# Redesigning a nanobody against a DUF3310 protein

A valine on a loop of the target sat among three aromatic side chains of the starting nanobody, at a site otherwise built mostly from helices. The target was a DUF3310 domain-containing protein from Kyanoviridae, or possibly one domain of it. Every structure and binding outcome here was computed, not measured.

Target sequence: MRKYSEDEILKEISDYVDNTYGAHYSVGTVQTLDLIESVGDAQAFCRSNILKYASRYDKKGTARKDIVKIIHYGMLLLHFYDKHDGNY

Starting nanobody: QVQLQESGGGLVQPGGSLRLSCAASGFTLSDHYTYWVRQAPGEGREWVSVILAGSAIAYYADSVKGRFTIARDNVKNTLYLLMDSLKSDDTAVYYCAAFDDLFSPGGSDIHWGQGTQVTVSS

The predicted pose of the binder on its target:
Amino acid sequence: MRKYSEDEILKEISDYVDNTYGAHYSVGTVQTLDLIESVGDAQAFCRSNILKYASRYDKKGTARKDIVKIIHYGMLLLHFYDKHDGNY
Amino acid sequence: QVQLQESGGGLVQPGGSLRLSCAASGFTLSDHYTYWVRQAPGEGREWVSVILAGSAIAYYADSVKGRFTIARDNVKNTLYLLMDSLKSDDTAVYYCAAFDDLFSPGGSDIHWGQGTQVTVSS
């Protein structure tokens, strides 16, 4: 185990991400994110959500959930950066 | 207590119009992604339209684009779907849904209404 539990946290984040695709898929959240990306707003969208959760996590009583969301949007931000800016 | 309550469904002739309402209580709609989703008999759920959280930006499914308009009244805390040029294919139960993040495990954070029936008679 790593000194700061990075290996355990990575496993938890992987499981979290896997669990986000179920019920939200049928509502249209993937289609919504695809539409945000199609207008060039995906990186801004991810950044805005990172800022949202970073500014509130210690104020809402949902700290752990909010920190996990920061990590998830960071992963998505990296994905969109690599797709649109970092690989070109 | 968090609730979404749809109204405004009914029977209408092809080419007609309807306005659906979804009144929210216990939370602020404008902080949420707010959706209309429909389910026709024997079919799966089909998303219809969304307004993004914190904005007025809206998107529509191709099947309704140009005919339906989604709107949110932040003062009344109510979501609307204005449906024009209705076709028999629009017959369905229409649900509103709201959640504050596009991604949540297991879907337990999705607030659903009970649905309102729209029937477009042939």
């Amino acid at each position: 185990m790593r000194k700061y539990s990075e290996d355990e946290i990575l496993k938890e984040i992987s499981d979290y991400v896997d669990n986000t695709y179920g019920a939200h898929y049928s509502v249209g959240t993937v289609q919504t994110l695809d539409l945000i990306e199609s207008v060039g707003d995906a990186q801004a969208f991810c950044r805005s959500n990172i800022l949202k959760y970073a500014s509130r996590y210690d104020k809402k009583g949902t700290a752990r959930k909010d920190i996990v969301k920061i990590i998830h949007y960071g992963m998505l931000l990296l994905h969109f950066y690599d797709k649109h800016d970092g690989n070109y | 207590q968090v609730q979404l309550q749809e109204s405004g469904g009914g029977l209408v002739q092809p080419g007609g119009s309807l306005r659906l309402s979804c009144a929210a209580s216990g939370f602020t709609l404008s902080d949420h992604y707010t959706y209309w989703v429909r389910q026709a008999p024997g079919e799966g759920r089909e998303w219809v339209s969304v307004i993004l959280a914190g904005s007025a930006i809206a998107y529509y499914a191709d099947s309704v684009k140009g005919r339906f308009t989604i709107a949110r009244d932040n003062v009344k805390n109510t979501l609307y779907l204005l449906m024009d040029s209705l076709k028999s294919d629009d017959t369905a139960v229409y649900y509103c849904a709201a959640f504050d993040d596009l991604f949540s495990p297991g879907g337990s954070d999705i607030h659903w209404g009970q649905g309102t029936q729209v029937t477009v008679s042939s």

Numbering runs sequentially along each chain, without an antibody scheme. Each trial made replacements in the template, the best design so far. Replaced residues are always the binder's, and the partners they touched are the target's.

Trial 1. D100E lengthened a CDR3 aspartate that made a backbone hydrogen bond to the target's Lys52. Predicted affinity was higher, and this became the template. Glu100 formed a salt bridge with Arg56, probably because the extra methylene brought its charge within reach.

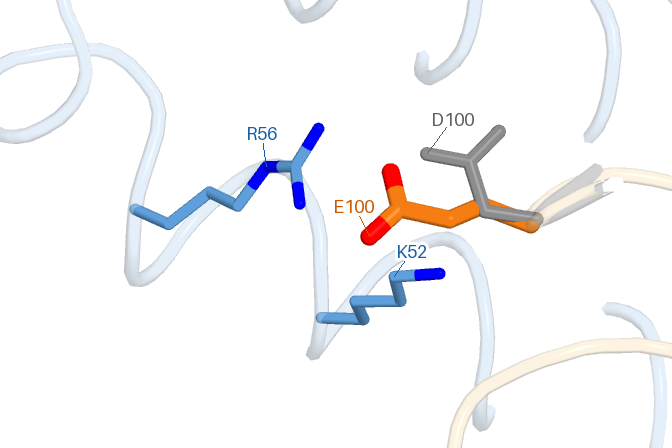
D100E near target Lys52 and Arg56, with the old side chain gray, the new one orange and target residues blue. The close-ups each come from a single predicted structure, whose polar contacts are dashed; only those that persist from model to model count as bonds in the text.

Trial 2. V50T and L52V changed CDR2 residues that grazed Thr32 and rested on Ile36, respectively. D101V removed an aspartate that hydrogen-bonded to Tyr53 and Tyr73 and paired with Lys69. Predicted affinity was far lower, and no reliable pose emerged. Valine's side chain cannot make those polar bonds, a plausible cause, though not an isolated one.

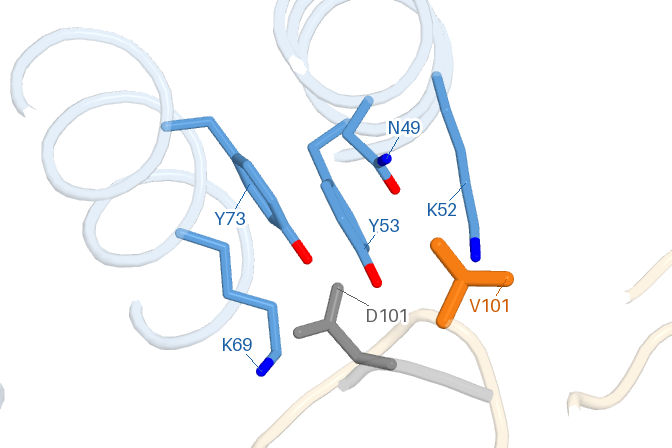
D101V laid onto the earlier pose, near target Tyr53, Lys69 and Tyr73.

Trial 3. F103Q, S104L and P105Q rewrote a stretch of CDR3. Phe103 had nestled among Thr20, Leu33, His72, Tyr73 and Leu76, Ser104 had hydrogen-bonded to Lys69, and Pro105 had lain against Tyr16 and Asn19. The result was much lower predicted affinity. The binder could not be placed with confidence, perhaps partly because polar glutamine suited the phenylalanine's pocket poorly.

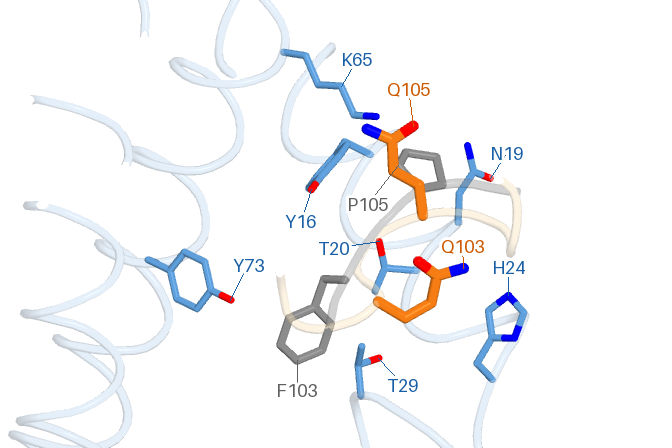
F103Q and P105Q with target Tyr16, Asn19, Thr20 and Tyr73.

Trial 4. S104P alone replaced the serine bonded to Lys69. Predicted affinity was lower. Pro104 leaned on His24 and made a backbone hydrogen bond to it, while the binder's Phe99 and Leu102 lost their contacts with that histidine. The exchange apparently cost more than it returned.

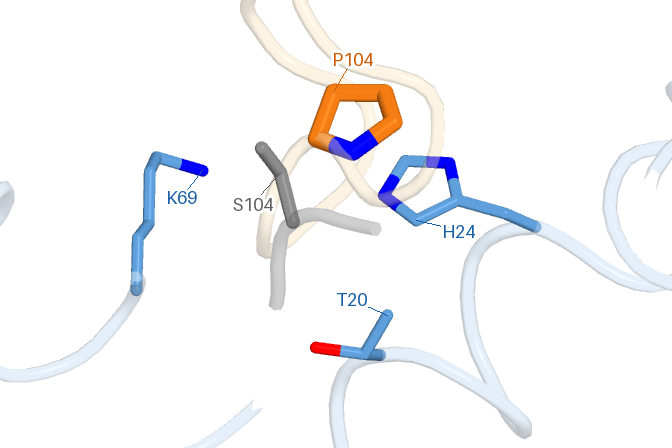
S104P with target Thr20, His24 and Lys69.

Trial 5. S104P returned alongside P105E, at the position against Tyr16 and Asn19, and S55T, which lay off the interface. With higher predicted affinity, this variant became the template. Pro104 touched Ala23, Glu105 kept both neighbours and added a hydrogen bond to Asn19, and the binder's Asp109 paired with Lys65. Since S104P alone had hurt, Glu105 seemed the likeliest contributor, although it was never tested separately.

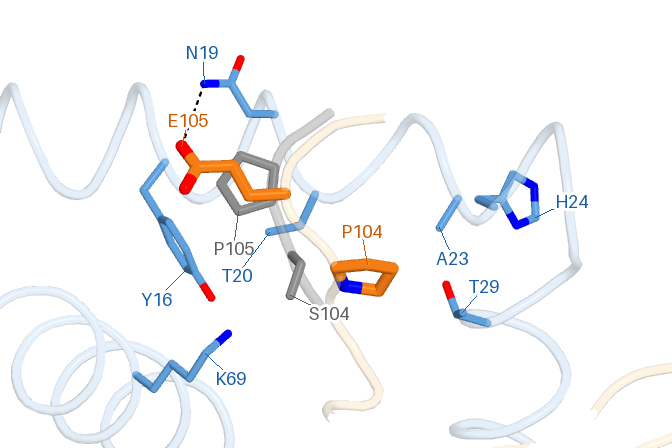
P105E and S104P with target Tyr16, Asn19 and Ala23.

Trial 6. Y33F took the hydroxyl off a ring touching Phe45, T55S restored a serine, and F99G removed a ring lying on Val27 and Thr29. Together they lowered predicted affinity. Phe33 still met Phe45, but Gly99 had no lasting partner, and the binder's Tyr35 lost its hydrogen bond to Thr32. Looser packing may have contributed.

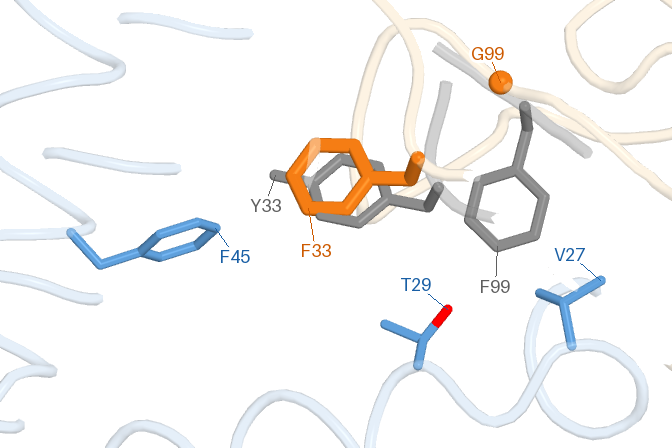
Y33F and F99G with target Val27, Thr29 and Phe45.

Trial 7. Y59T shortened a residue resting on Leu35, D101F replaced the aspartate bonded to Tyr53, Tyr73 and Lys69, and G106Q enlarged a glycine that skimmed Asn19. Predicted affinity came out far lower. The pose shifted: Thr59 still reached Leu35, Phe101 lay against Lys52, and Gln106 found no steady partner. Losing the aspartate's polar network was the most plausible cause.

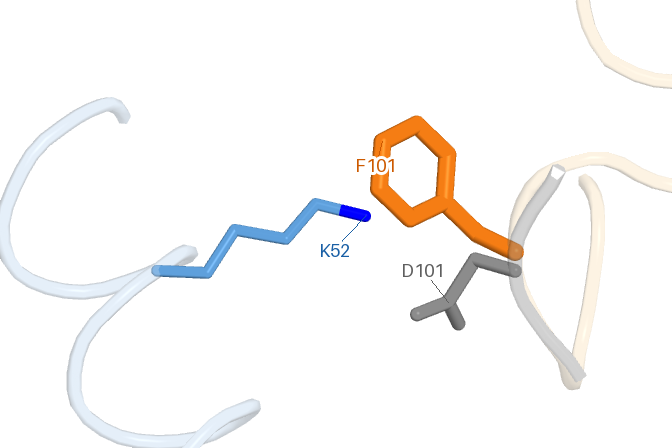
D101F near target Lys52, with the old binder laid onto the new pose.

Trial 8. F103L alone changed the ring held by Thr20, Leu33, His72, Tyr73 and Leu76. This single replacement left predicted affinity far lower. Leu103 gained a backbone hydrogen bond to Lys69 but no longer reached Thr20 or Leu33. Being hydrophobic was apparently not enough, and the pocket seemed to need the ring's size and shape.

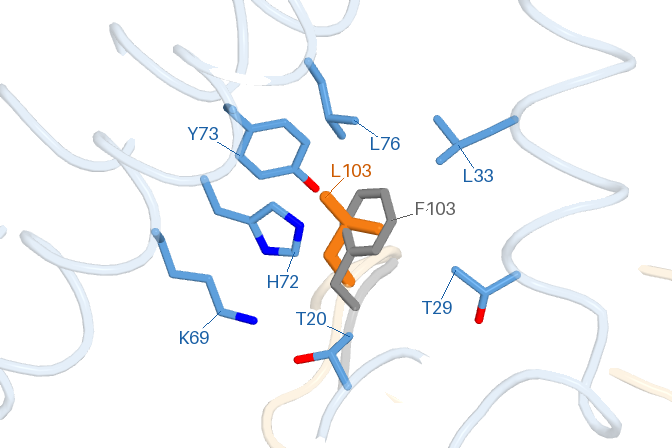
F103L among target Thr20, Leu33, His72, Tyr73 and Leu76.

Trial 9. Y35N replaced a CDR1 tyrosine that touched Val27 and hydrogen-bonded to Thr32, while L52N and P104T changed residues resting on Ile36 and Ala23. Much lower predicted affinity followed, with no dependable model of the complex. Small, polar asparagines were probably poor partners for valine and isoleucine.

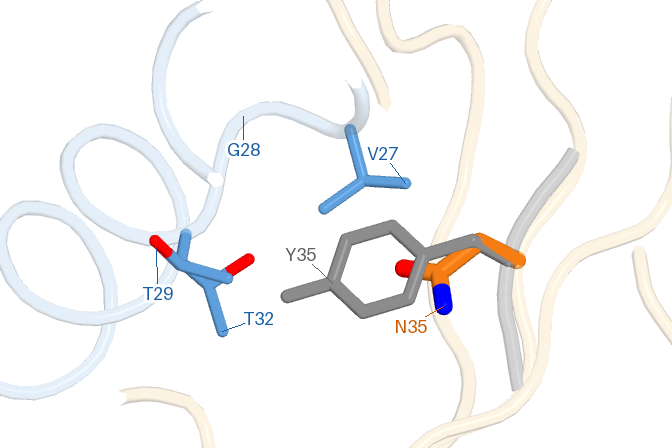
Y35N laid onto the earlier pose, near target Val27 and Thr32.

Trial 10. F103L, in the pocket, was combined with P104V beside Ala23 and G106R near Asn19. Predicted affinity was lower. Leu103 again missed Thr20 and Leu33, and Arg106 sat near the like charge of Lys65. However, Val104 made a backbone hydrogen bond to His24 and the binder's Glu105 paired with Lys69, which may have softened the loss seen with F103L alone.

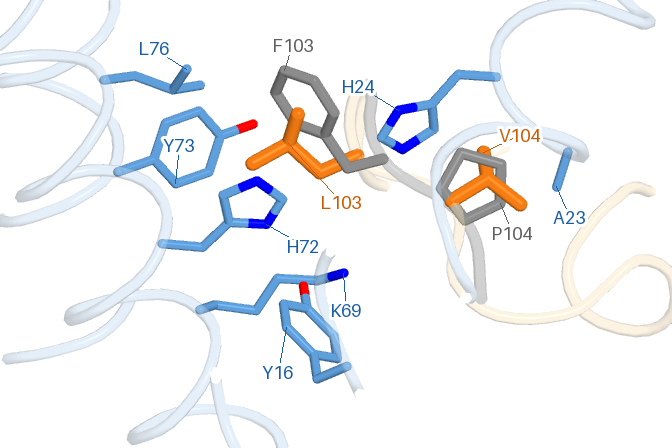
F103L and P104V with target Ala23, His24, Lys69 and Tyr73.

Trial 11. I57T and G107P changed residues with no steady partner, and G106Y replaced the glycine skimming Asn19. Predicted affinity moved higher, and all three were carried into the template. Pro107 settled against Ala23, Tyr106 only brushed Asn19 and Ala23, and Thr57 stayed clear. Salt bridges to the target's Lys65 and Lys69 disappeared, so contacts alone explained little. Replacing two glycines may have stiffened the loop.

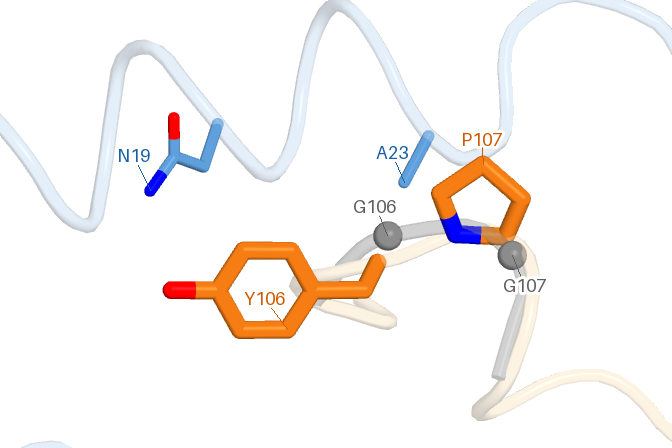
G106Y and G107P with target Asn19 and Ala23.

Trial 12. L52W and Y59L altered the CDR2 residues covering Leu35 and Ile36, while F103M put a flexible chain in place of the pocket's ring. Predicted affinity was far lower, and the pose was uncertain. Methionine may have filled the pocket badly, or tryptophan may have crowded Ile36.

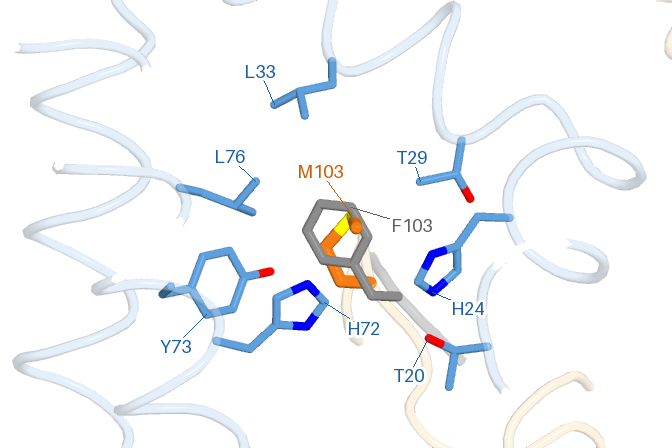
F103M with target Thr20, Leu33, His72, Tyr73 and Leu76.

Trial 13. E100W and E105N replaced the glutamates bonded to Arg56 and Asn19, together with F103L in the pocket. The variant had much lower predicted affinity. Trp100 lay against Lys52, Tyr53 and Arg56 without a salt bridge, Asn105 lost Asn19, and Leu103 again fell short of Thr20 and Leu33. F103L by itself could have accounted for the drop.

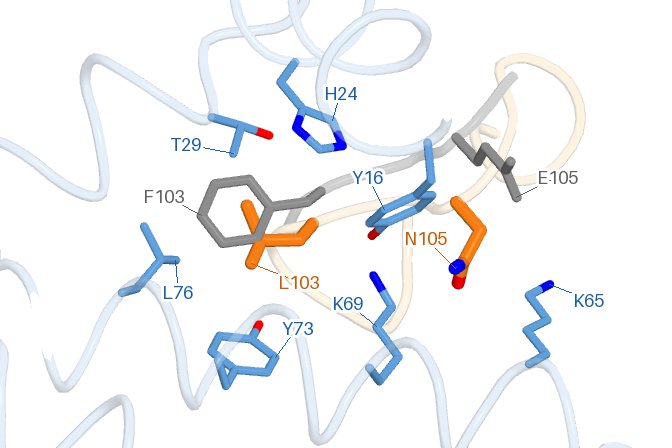
F103L and E105N with target Tyr16, His24, Lys65, Lys69 and Tyr73.

Trial 14. F99A trimmed the ring on Val27 and Thr29, P104V replaced a proline now touching His24, and Y106K changed the tyrosine brushing Asn19 and Ala23. Predicted affinity was essentially unchanged, so the template stayed. Val104 met Ala23, while Ala99 and Lys106 had no lasting contacts. The binder's Ile110 reached Val27, possibly making up for the missing ring.

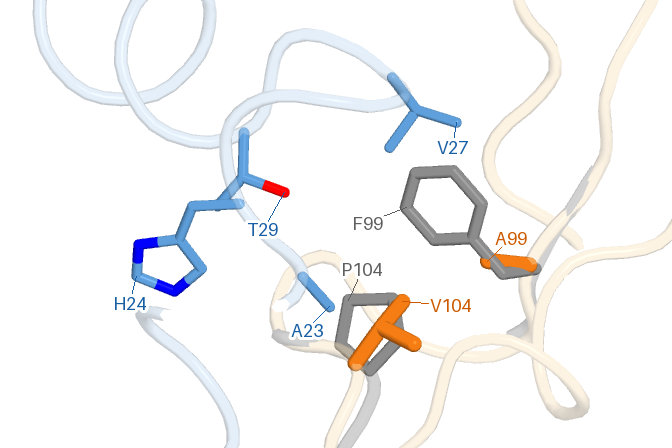
P104V and F99A with target Ala23, His24, Val27 and Thr29.

Trial 15. F99P and P104V replaced the same ring and proline, joined by T55S away from the interface. This combination gave lower predicted affinity. Pro99 held no contact, Val104 only grazed Asn19, Thr20 and Ala23, and the binder's Tyr106 gained a hydrogen bond to Asn19. As in trial 6, nothing new covered Val27, which might explain the difference from trial 14.

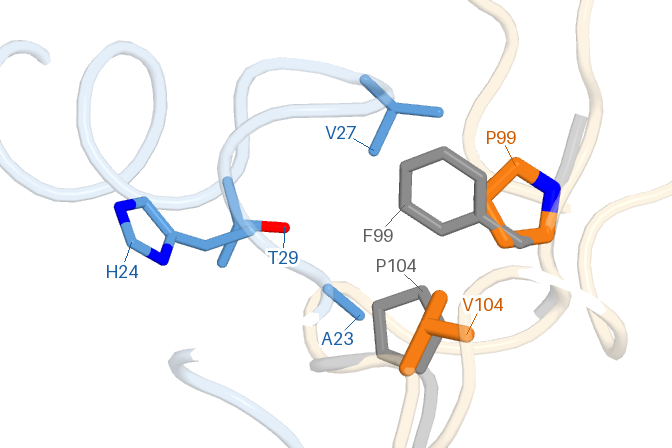
P104V and F99P with target Ala23, His24, Val27 and Thr29.

Trial 16. H32Y changed a CDR1 residue without a steady partner, alongside F103L in the pocket and P104V at His24. Predicted affinity ended far lower. Tyr32 stayed out of contact, Val104 made a backbone hydrogen bond to His24, and the binder's Glu105 let go of Asn19. Leu103 reached only part of the pocket, probably the main cost.

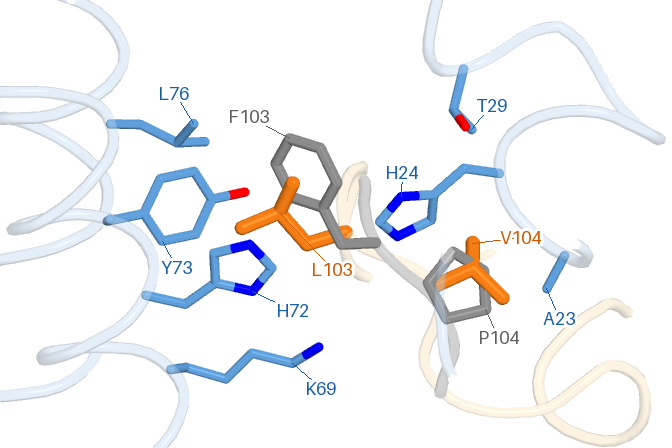
F103L and P104V with target His24, His72, Tyr73 and Leu76.

Trial 17. Y35R, D101L and E105R replaced the residues hydrogen-bonded to Thr32, to Tyr53 and Tyr73, and to Asn19, respectively. The outcome was far lower predicted affinity, without a trustworthy pose. Removing two acids and adding two arginines likely broke those bonds and suited the target's nearby lysines poorly.

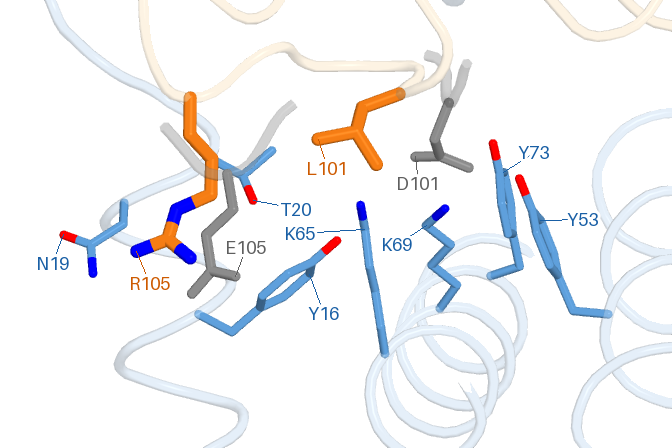
E105R and D101L with target Asn19, Tyr53, Lys65, Lys69 and Tyr73.

The best design was the template from trial 11, carrying S55T, I57T, D100E, S104P, P105E, G106Y and G107P. Its predicted affinity was far higher than the starting nanobody's, and its interface was modelled with confidence.

Final sequence: QVQLQESGGGLVQPGGSLRLSCAASGFTLSDHYTYWVRQAPGEGREWVSVILAGTATAYYADSVKGRFTIARDNVKNTLYLLMDSLKSDDTAVYYCAAFEDLFPEYPSDIHWGQGTQVTVSS

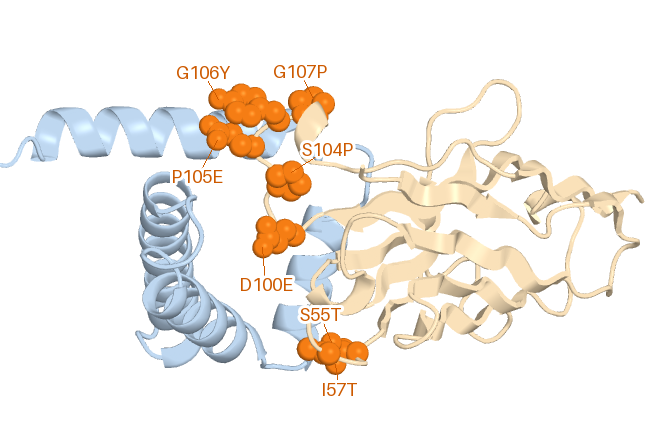
The final complex, with the target pale blue, the binder pale orange and side chains that differ from the start as orange spheres.

Most clearly, the predictions favored phenylalanine at binder position 103, spanning the pocket from the target's Thr20 and Leu33 to His72, Tyr73 and Leu76. Around it they favored acidic side chains: Glu100 reaching Arg56 and, on the evidence of combined replacements, Asp101 bonding to Tyr53 and Tyr73 and Glu105 to Asn19. Pro104, Tyr106 and Pro107 were favored only in combination, and Phe99 was dispensable in one variant where another residue covered Val27.

The models also favored keeping the binder's aromatic and hydrophobic Tyr35, Leu52 and Tyr59 over the target's Val27, Leu35 and Ile36. The binder's Trp47 and Leu102 packed broadly too, but were never varied. The changes to avoid, by these predictions, were a smaller or polar residue at 103 and, less certainly, a hydrophobic one at 101 or the loss of the ring at 35.